# Fitting a helical minibinder to the copper chaperone PCu(A)C

A surface rich in methionine poses an awkward chemical problem. Its side chains are greasy but flexible, so they offer burial without a fixed shape, and the polar groups between them need partners once water is displaced. The site considered here, on the copper chaperone PCu(A)C from Sphingobium, is such a surface, made of strands and flanking loops.

Target sequence: MRSLLTTLLPAIGLIALTGCEKAPLYVDKATIRLSPNPETPSAGYFTVHGGSDPVTLRDVTSEAAIRVEMHDSVMKNGMMSMQRLDSVDIPAKSVVKFEPGGRHLMIWKVNPGIAATGKVTLTFIFSNGDRILVDAAVQKTGEAAPKDNGMGNMGNMTH

Starting binder, 63 residues in three helices: NNMSKEDKKMFVIMHELMRKAAKELYKKNGGDIDKAVKEMKKKFKKYASPEVAELLFYVGLLE

Here is the predicted structure of the unmutated complex.
């Protein structure tokens, strides 16, 4: 058995390495910044870690929401705007972030009872047929602000 | 995305300014989110769509 493995080591090693080195496709750091206004969408963020093969993220859904859309930040006529994405390419072994100022989810009508639990399940649907379920941590807007200094911080920002 | 490098730099700067403005506008308006969001949209109307201004207000308020 040992001599057979040694004699075929280049071929068996390649097969074994291929089988042992398959990188997983996964999603982490999922969060939802819950809108305090039920008529406006909440924002969602996450990170996709590409596996051994390239895939496309085709959709993100949730049973806790009426609608979820993928968007990107764009400049349009010198103005910050956003554009809906139908899909997002995930190269092999890449790190693709949805983060403030970049790509993000728009999430309409998050169920208040589910949001109150502190997590909302998102389903990530990929071109290879994978469906990955991840619990997104819910962050509420409107928490108490830092001590009020009046105009101090505003003066710096406006200038 | 297809933004130029100059547009990307301007976006990053303005995005940060608007996020930082969110807490200040919230305090200025006595914790009234609707008034603060309206002022955010007005203050930055030449730099951001109303939808982006409102989004960045909520993002900045949580930071």
């Amino acid at each position: 058995m040992r001599s057979l493995l040694t004699t075929l080591l280049p071929a068996i090693g390649l097969i074994a390495l291929t089988g042992c080195e398959k990188a997983p496709l996964y999603v982490d750091k999922a969060t939802i910044r819950l809108s305090p206004n039920p008529e406006t969408p909440s924002a969602g963020y996450f990170t996709v870690h590409g596996g051994s093969d390239p895939v496309t993220l085709r959709d993100v859904t949730s049973e806790a929401a009426i609608r979820v859309e993928m968007h990107d930040s764009v400049m349009k006529n010198g103005m910050m705007s956003m554009q809906r994405l139908d899909s997002v390419d995930i190269p092999a072994k890449s790190v693709v972030k949805f983060e403030p100022g970049g790509r993000h989810l728009m999430i309409w009508k998050v169920n208040p009872g589910i949001a109150a639990t502190g997590k909302v399940t998102l389903t990530f649907i990929f071109s290879n047929g994978d469906r990955i379920l991840v619990d997104a941590a819910v962050q509420k807007t409107g928490e108490a602000a830092p001590k009020d200094n009046g105009m101090g911080n505003m003066g710096n920002m406006t200038h | 995305n297809n933004m130029s490098k100059e547009d990307k730099k301007m976006f990053v700067i303005m995005h940060e300014l608007m996020r930082k403005a969110a807490k200040e506008l919230y305090k200025k308006n006595g914790g009234d989110i609707d008034k603060a969001v309206k002022e955010m949209k007005k203050k930055f109307k030449k730099y951001a769509s109303p939808e982006v201004a409102e989004l960045l207000f909520y993002v900045g308020l949580l930071e």

Every structure and effect described here is computed, not measured. Each round swaps binder residues in the parent, the best design so far, and is judged against it.

## Helix 1 and the methionine-rich strands

Round 1 swaps Arg19 to Lys, at a helix 1 position with no steady target contact. Predicted binding is on par with the parent's. Lysine keeps the charge and likewise stays off the target, which probably explains the tie. The parent is kept.

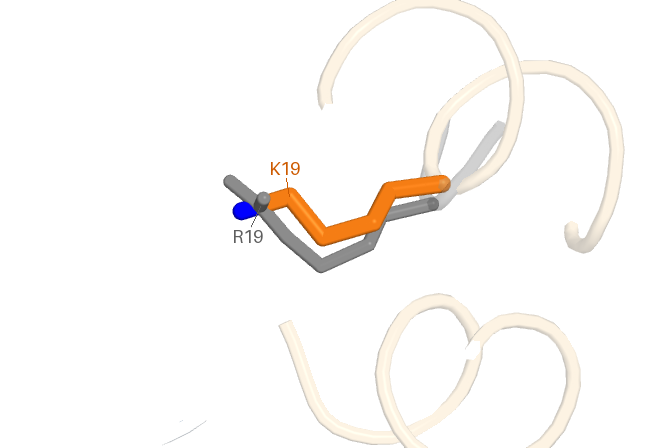
Arg19 to Lys, with the old side chain gray and the new one orange; target residues, blue in the close-ups, are too distant to appear here. Only one of the repeated predictions is pictured each time, with dashes for its possible hydrogen bonds; only those that persist from model to model count as bonds in the text.

Round 2 combines Phe11 to Ala, Tyr26 to Glu, Lys46 to Gln and Leu55 to Lys. Phe11 lies against target Ser73, Val74, Met75, Met80 and Gly101, and Leu55, in helix 3, against target His104. Lys46 grazes the target and Tyr26 has no steady contact. Modelled binding moves neither up nor down, so the parent stays. Ala11 retains only Val74 and Met75, and Lys55 just brushes target Met82. The pose shifts, however, and a new hydrogen bond from binder His15 to target Ser73 may help offset the losses.

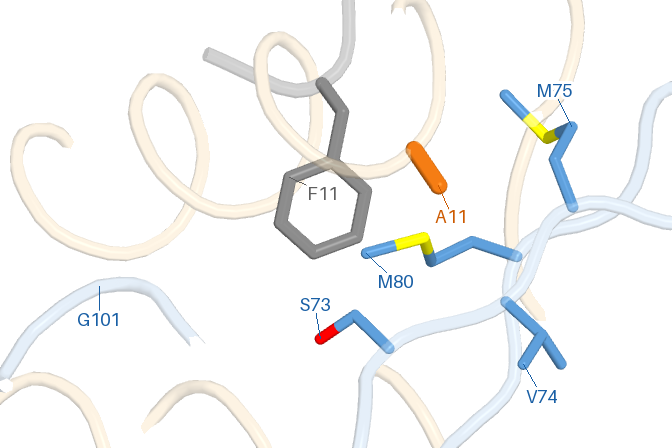
Phe11 to Ala, beside target Ser73, Val74, Met75, Met80 and Gly101.

Round 3 swaps Phe11 to His, altering the same ring over the target's strands. This should make binding much tighter, and the variant becomes the parent. Histidine still covers target Ser73, Val74, Met75 and Met80, and it hydrogen-bonds to Ser73, backbone included. The pose shifts too, bringing binder Met14 onto target Met75 and binder Tyr26 onto target Pro36. The gain may come from the polar pairing, the reseating, or both.

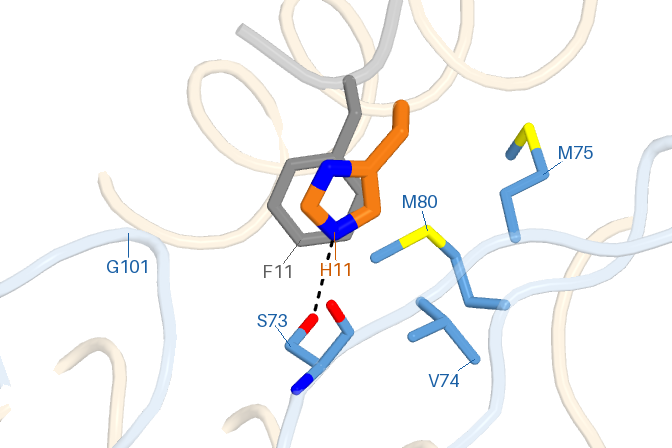
Phe11 to His, beside target Ser73, Val74, Met75, Met80 and Gly101.

## Helix 3 and the polar margins

Round 4 swaps Leu56 to Phe in helix 3, where leucine rests on target Met80 and Met82. The predicted verdict is improved binding, and the swap is carried forward. The ring keeps both methionines and extends to target Ser73 and Ser81, while binder His15 gains a hydrogen bond to Ser73. Pliable methionines plausibly mould well around a broad aromatic face.

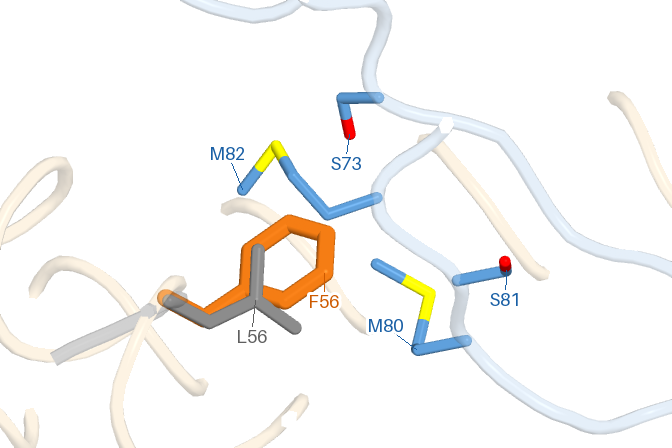
Leu56 to Phe, beside target Ser73, Met80, Ser81 and Met82.

Round 5 swaps Asp7 to Phe in helix 1. The aspartate touches target Met75 and Lys76 and hydrogen-bonds to the backbone of the Asn77–Gly78 turn. The variant shows sharply reduced binding in the model and is dropped. Phe7 finds no steady contact, and binder Met3 loses target Val74 and Met75. A carboxylate can accept hydrogen bonds from backbone amides and a phenyl ring cannot replace it, so this end of the helix probably loses its anchor.

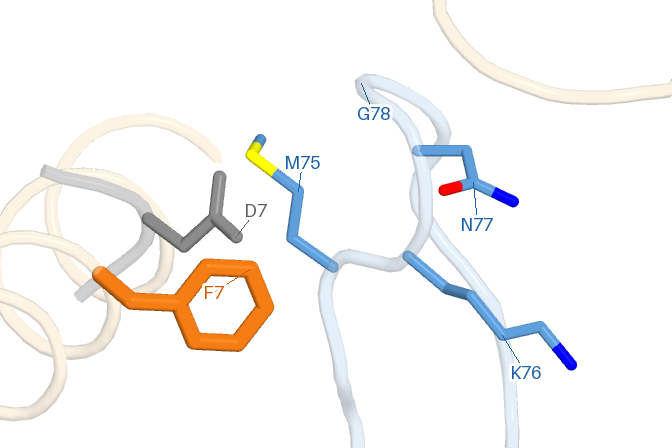
Asp7 to Phe, beside target Met75, Lys76, Asn77 and Gly78.

Round 6 swaps Leu17 to Ile, a helix 1 position off the interface. The change is computed to be neutral for binding and is not adopted. Isoleucine also stays clear of the target, although binder Asp7 loses its bond to target Gly78.

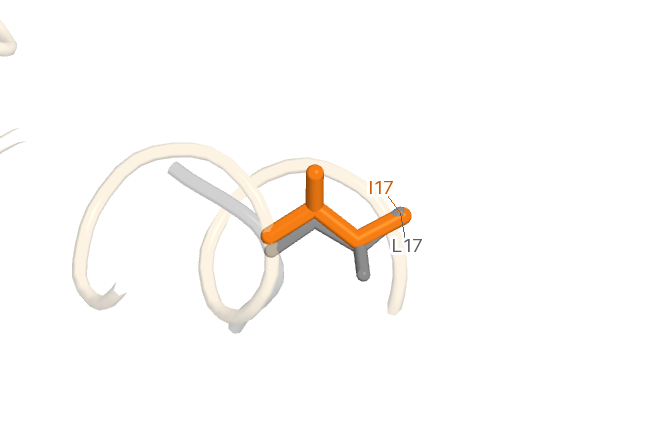
Leu17 to Ile, with no target residue near enough to draw.

Round 7 swaps Glu63 to Ile at the C-terminus. The glutamate touches target Pro100 and hydrogen-bonds to the backbone of Gly101, while its own backbone bonds to target Arg33. Predicted binding is worse than the parent's, and the swap is rejected. Isoleucine keeps Pro100 but neither hydrogen bond, suggesting that polar contacts hold this end in place.

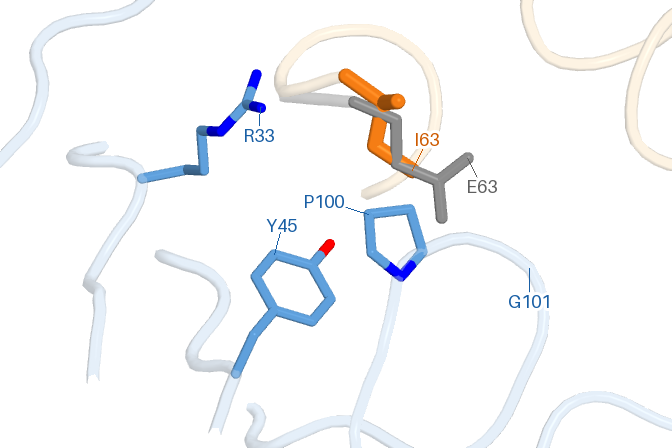
Glu63 to Ile, beside target Arg33, Tyr45, Pro100 and Gly101.

Round 8 swaps Leu55 to Asn, where leucine now meets target Met82 and Met106. By the model, binding neither rises nor falls, and the parent stands. Asparagine reaches the same methionines, so this position apparently does not require a hydrophobic side chain.

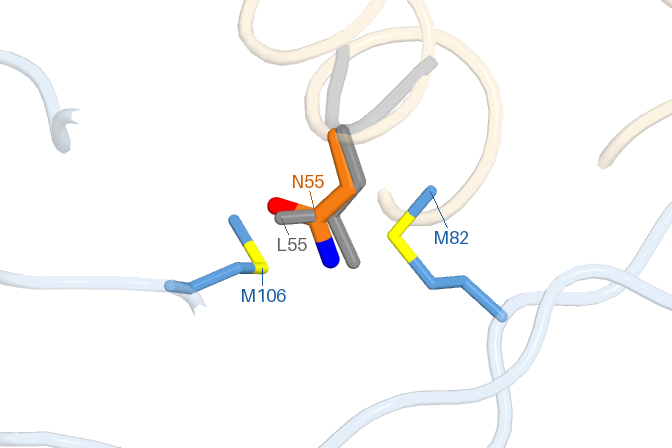
Leu55 to Asn, beside target Met82 and Met106.

## The helical bundle and its periphery

Round 9 combines His11 to Phe, Leu17 to Ile, Lys20 to Thr and Gly60 to Leu. Only His11, with its packing and its bonds to target Ser73, has steady target contacts. The set is expected to tighten binding, and all four swaps enter the parent. Phe11 gives up the hydrogen bonds but regains target Gly101, and binder Leu62 gains packing against target Arg33 and Ser35. The other new residues stay off the target, though replacing glycine may steady helix 3. No single swap can take the credit, but histidine at position 11 is evidently dispensable in this background.

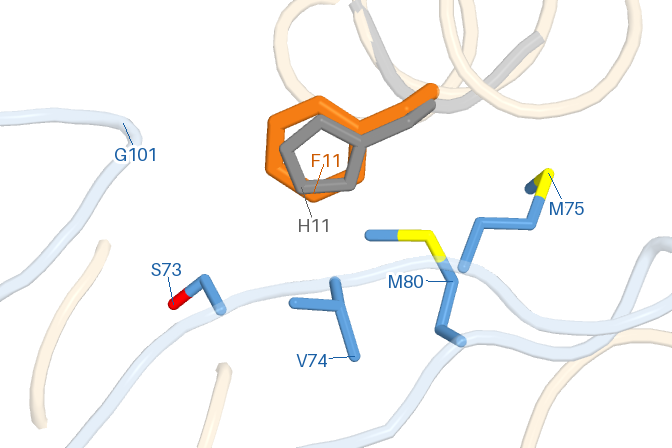
His11 to Phe, beside target Ser73, Val74, Met75, Met80 and Gly101.

Round 10 swaps Ile33 to Val in helix 2, which leans on target Asn37 and Thr40. The computed verdict is steady binding, so isoleucine stays. The shorter valine keeps only Asn37, implying that the Thr40 contact contributes little.

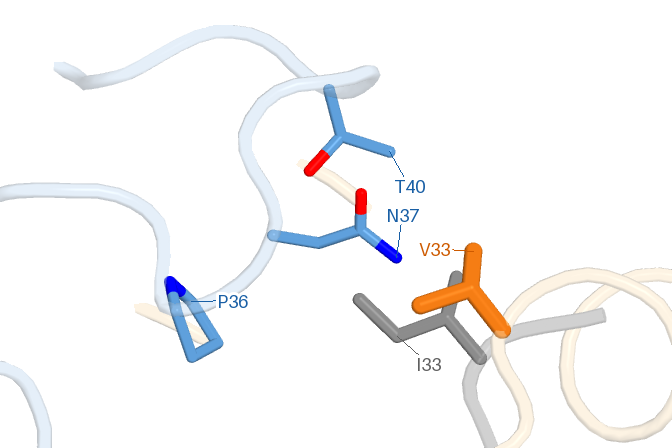
Ile33 to Val, beside target Pro36, Asn37 and Thr40.

Round 11 swaps Asn1 to Gln, where the N-terminus skims target Asp72 and Val74. The variant shows unchanged predicted binding and is set aside. Glutamine makes no steady contact, and there was probably little to lose.

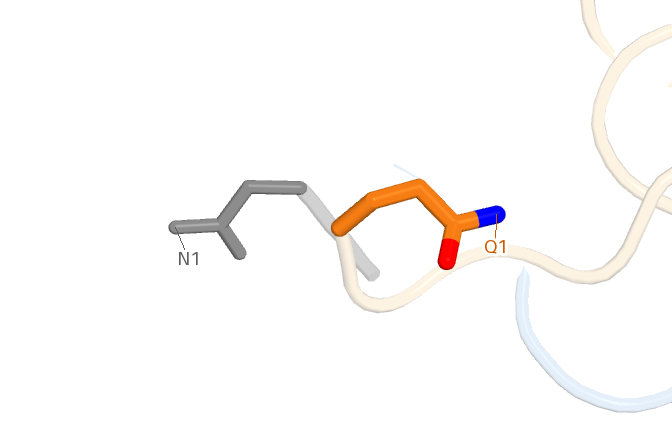
Asn1 to Gln, with the old binder laid onto the new pose and no target residue near enough to draw.

Round 12 combines Met10 to Ser, Lys46 to Met, Tyr47 to Val and Glu63 to Asn. Met10 rests on target Met75, Lys46 grazes target Met79, Tyr47 pairs backbone to backbone with target Met80, and Glu63 ties down the C-terminus. The set is predicted to be strongly destabilizing for binding and is discarded. The model cannot place this binder with confidence, so its contacts offer no explanation. Disturbing several attachment points together is a possible cause.

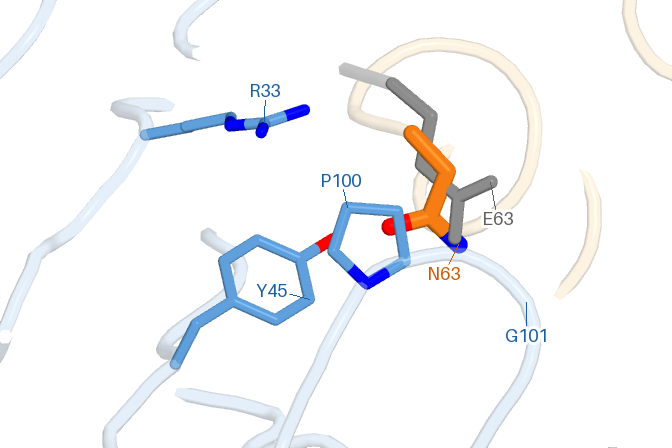
Glu63 to Asn, with the variant laid onto the parent's pose beside target Arg33, Tyr45, Pro100 and Gly101.

## Side-chain size against the strands

Round 13 swaps Val59 to Phe in helix 3, where valine nestles against target Met82, His104 and Met106. Modelled binding falls below the parent's, and valine is kept. The ring trades Met106 for target Ala43, and distant binder Asp7 loses target Met75, Lys76 and its bond to Asn77. The extra bulk may lever the binder away from the turn.

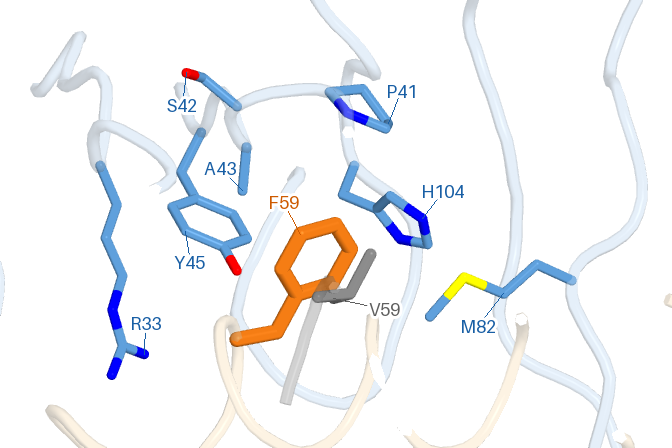
Val59 to Phe, among target residues including Ala43, Met82 and His104.

Round 14 swaps Met3 to Val in the N-terminal loop, which lies over target Val74 and Met75. Predicted binding holds level, and the parent continues. Valine only brushes Met75, so this outer packing appears expendable.

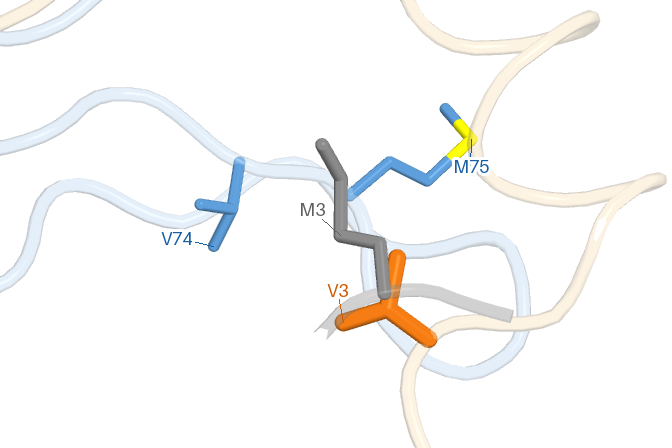
Met3 to Val, beside target Val74 and Met75.

Round 15 combines Ile17 to Leu, Arg19 to Lys, Leu55 to Asn and Phe56 to Leu. The first two positions are off the interface, Leu55 touches target Met82 and Met106, and Phe56 spans target Ser73 and Met80 through Met82. Binding should be no different, and the set is not adopted. Asn55 keeps its neighbours, while Leu56 keeps the methionines but loses both serines. The ring's advantage in round 4 may therefore depend on the surrounding sequence.

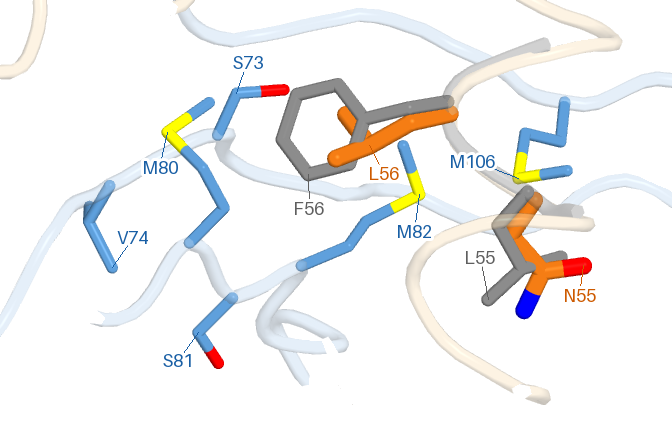
Phe56 to Leu and Leu55 to Asn, beside target Ser73, Val74, Met80, Ser81, Met82 and Met106.

## The loop before helix 3 and its surroundings

Round 16 swaps Ala48 to Phe, where alanine lightly touches target Met79 and Met80. The modelled verdict is worsened binding, so alanine remains. The ring settles on Met80, but binder Met14 and Val52 both lose that residue. It seems to displace existing packing instead of adding to it.

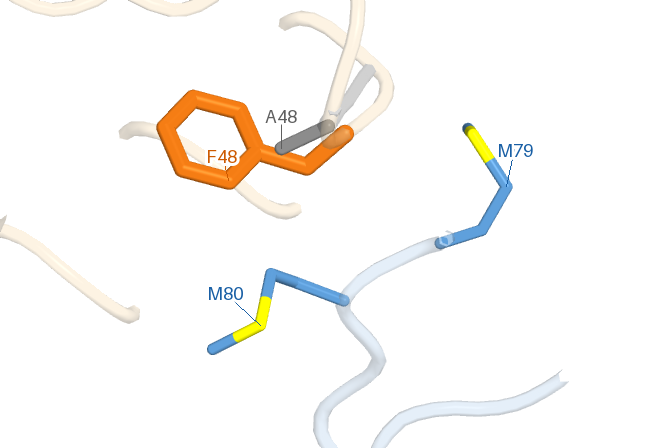
Ala48 to Phe, beside target Met79 and Met80.

Round 17 combines His15 to Phe, Ala48 to Ser, Leu55 to Phe and Glu63 to Ala. His15 touches target Gly101, Ala48 grazes target Met79 and Met80, Leu55 meets target Met82 and Met106, and Glu63 bonds to target Arg33 and Gly101. The variant shows reduced predicted binding and is rejected. Both new rings spread over more of the target, and Ser48 still only grazes it. Yet Ala63 loses steady contact, the pose shifts, and binder Asp7 loses its bonds to the turn. Lost polar anchoring may outweigh the added packing, though no swap is isolated.

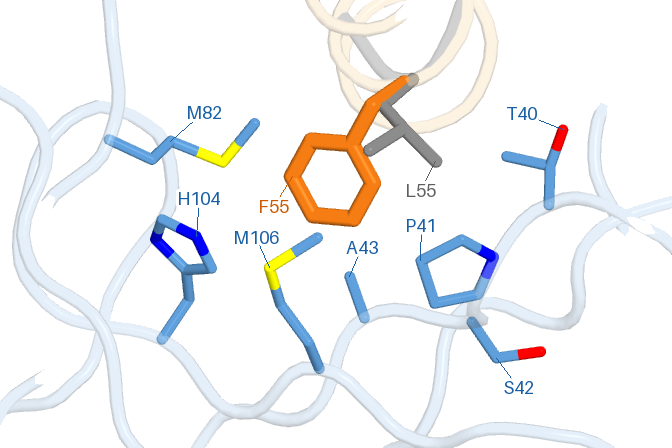
Leu55 to Phe, with the old binder laid onto the new pose, among target residues including Pro41, Ala43, Met82, His104 and Met106.

Round 18 swaps Tyr47 to Glu, at the loop position whose backbone pairs with target Met80. The change is predicted to be neutral for binding, and the parent is retained. Glutamate preserves the hydrogen bond, probably because it involves only main-chain atoms.

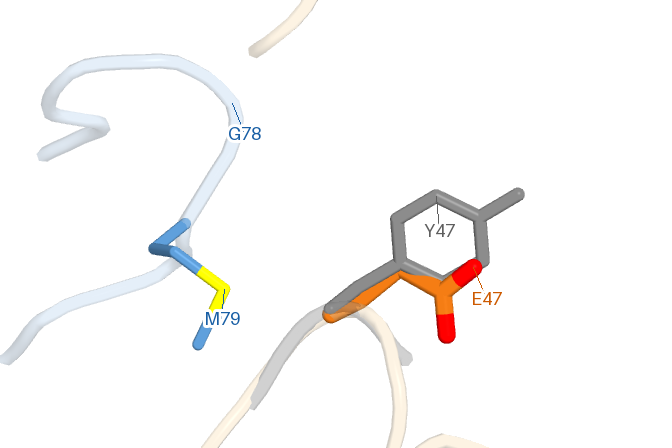
Tyr47 to Glu, beside target Gly78 and Met79.

## What this target wants from a binder

The best design is the product of round 9: NNMSKEDKKMFVIMHEIMRTAAKELYKKNGGDIDKAVKEMKKKFKKYASPEVAELFFYVLLLE

It differs from the start by Leu17 to Ile, Lys20 to Thr, Leu56 to Phe and Gly60 to Leu. Its interface is modelled with confidence, and its predicted binding is far better.

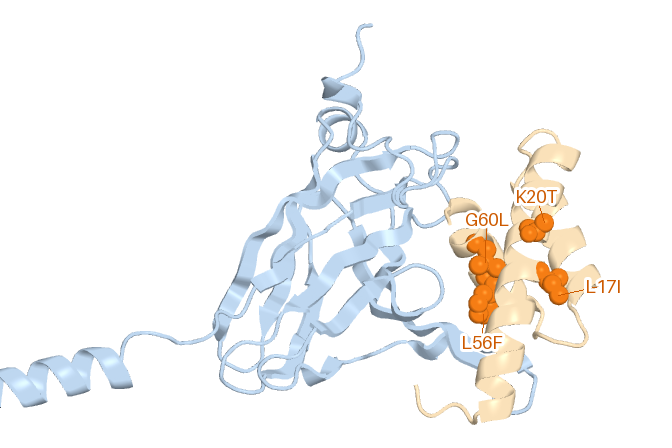
The final complex, with the target pale blue, the binder pale orange and the side chains that differ from the start as orange spheres.

The predictions favor a hydrophobic centre held between polar anchors. Binder Met10, Phe11, Met14, Met18, Val52 and Phe56 cover the patch formed by target Met75, Met80 and Met82. Position 11 works with either phenylalanine or histidine, depending on background, and position 56 favors phenylalanine, though leucine can serve. At the margins, the predictions favor Asp7 against the target's Asn77–Gly78 turn and Glu63 against target Arg33 and Gly101, with the binder's backbone at position 47 paired to target Met80.

Binder positions 1, 3, 17, 19, 33, 47 and 55 each tolerate the single swap tried. The changes to avoid are hydrophobic replacements for Asp7 or Glu63 and bulky rings at positions 48 and 59, where a new local contact comes at the expense of others.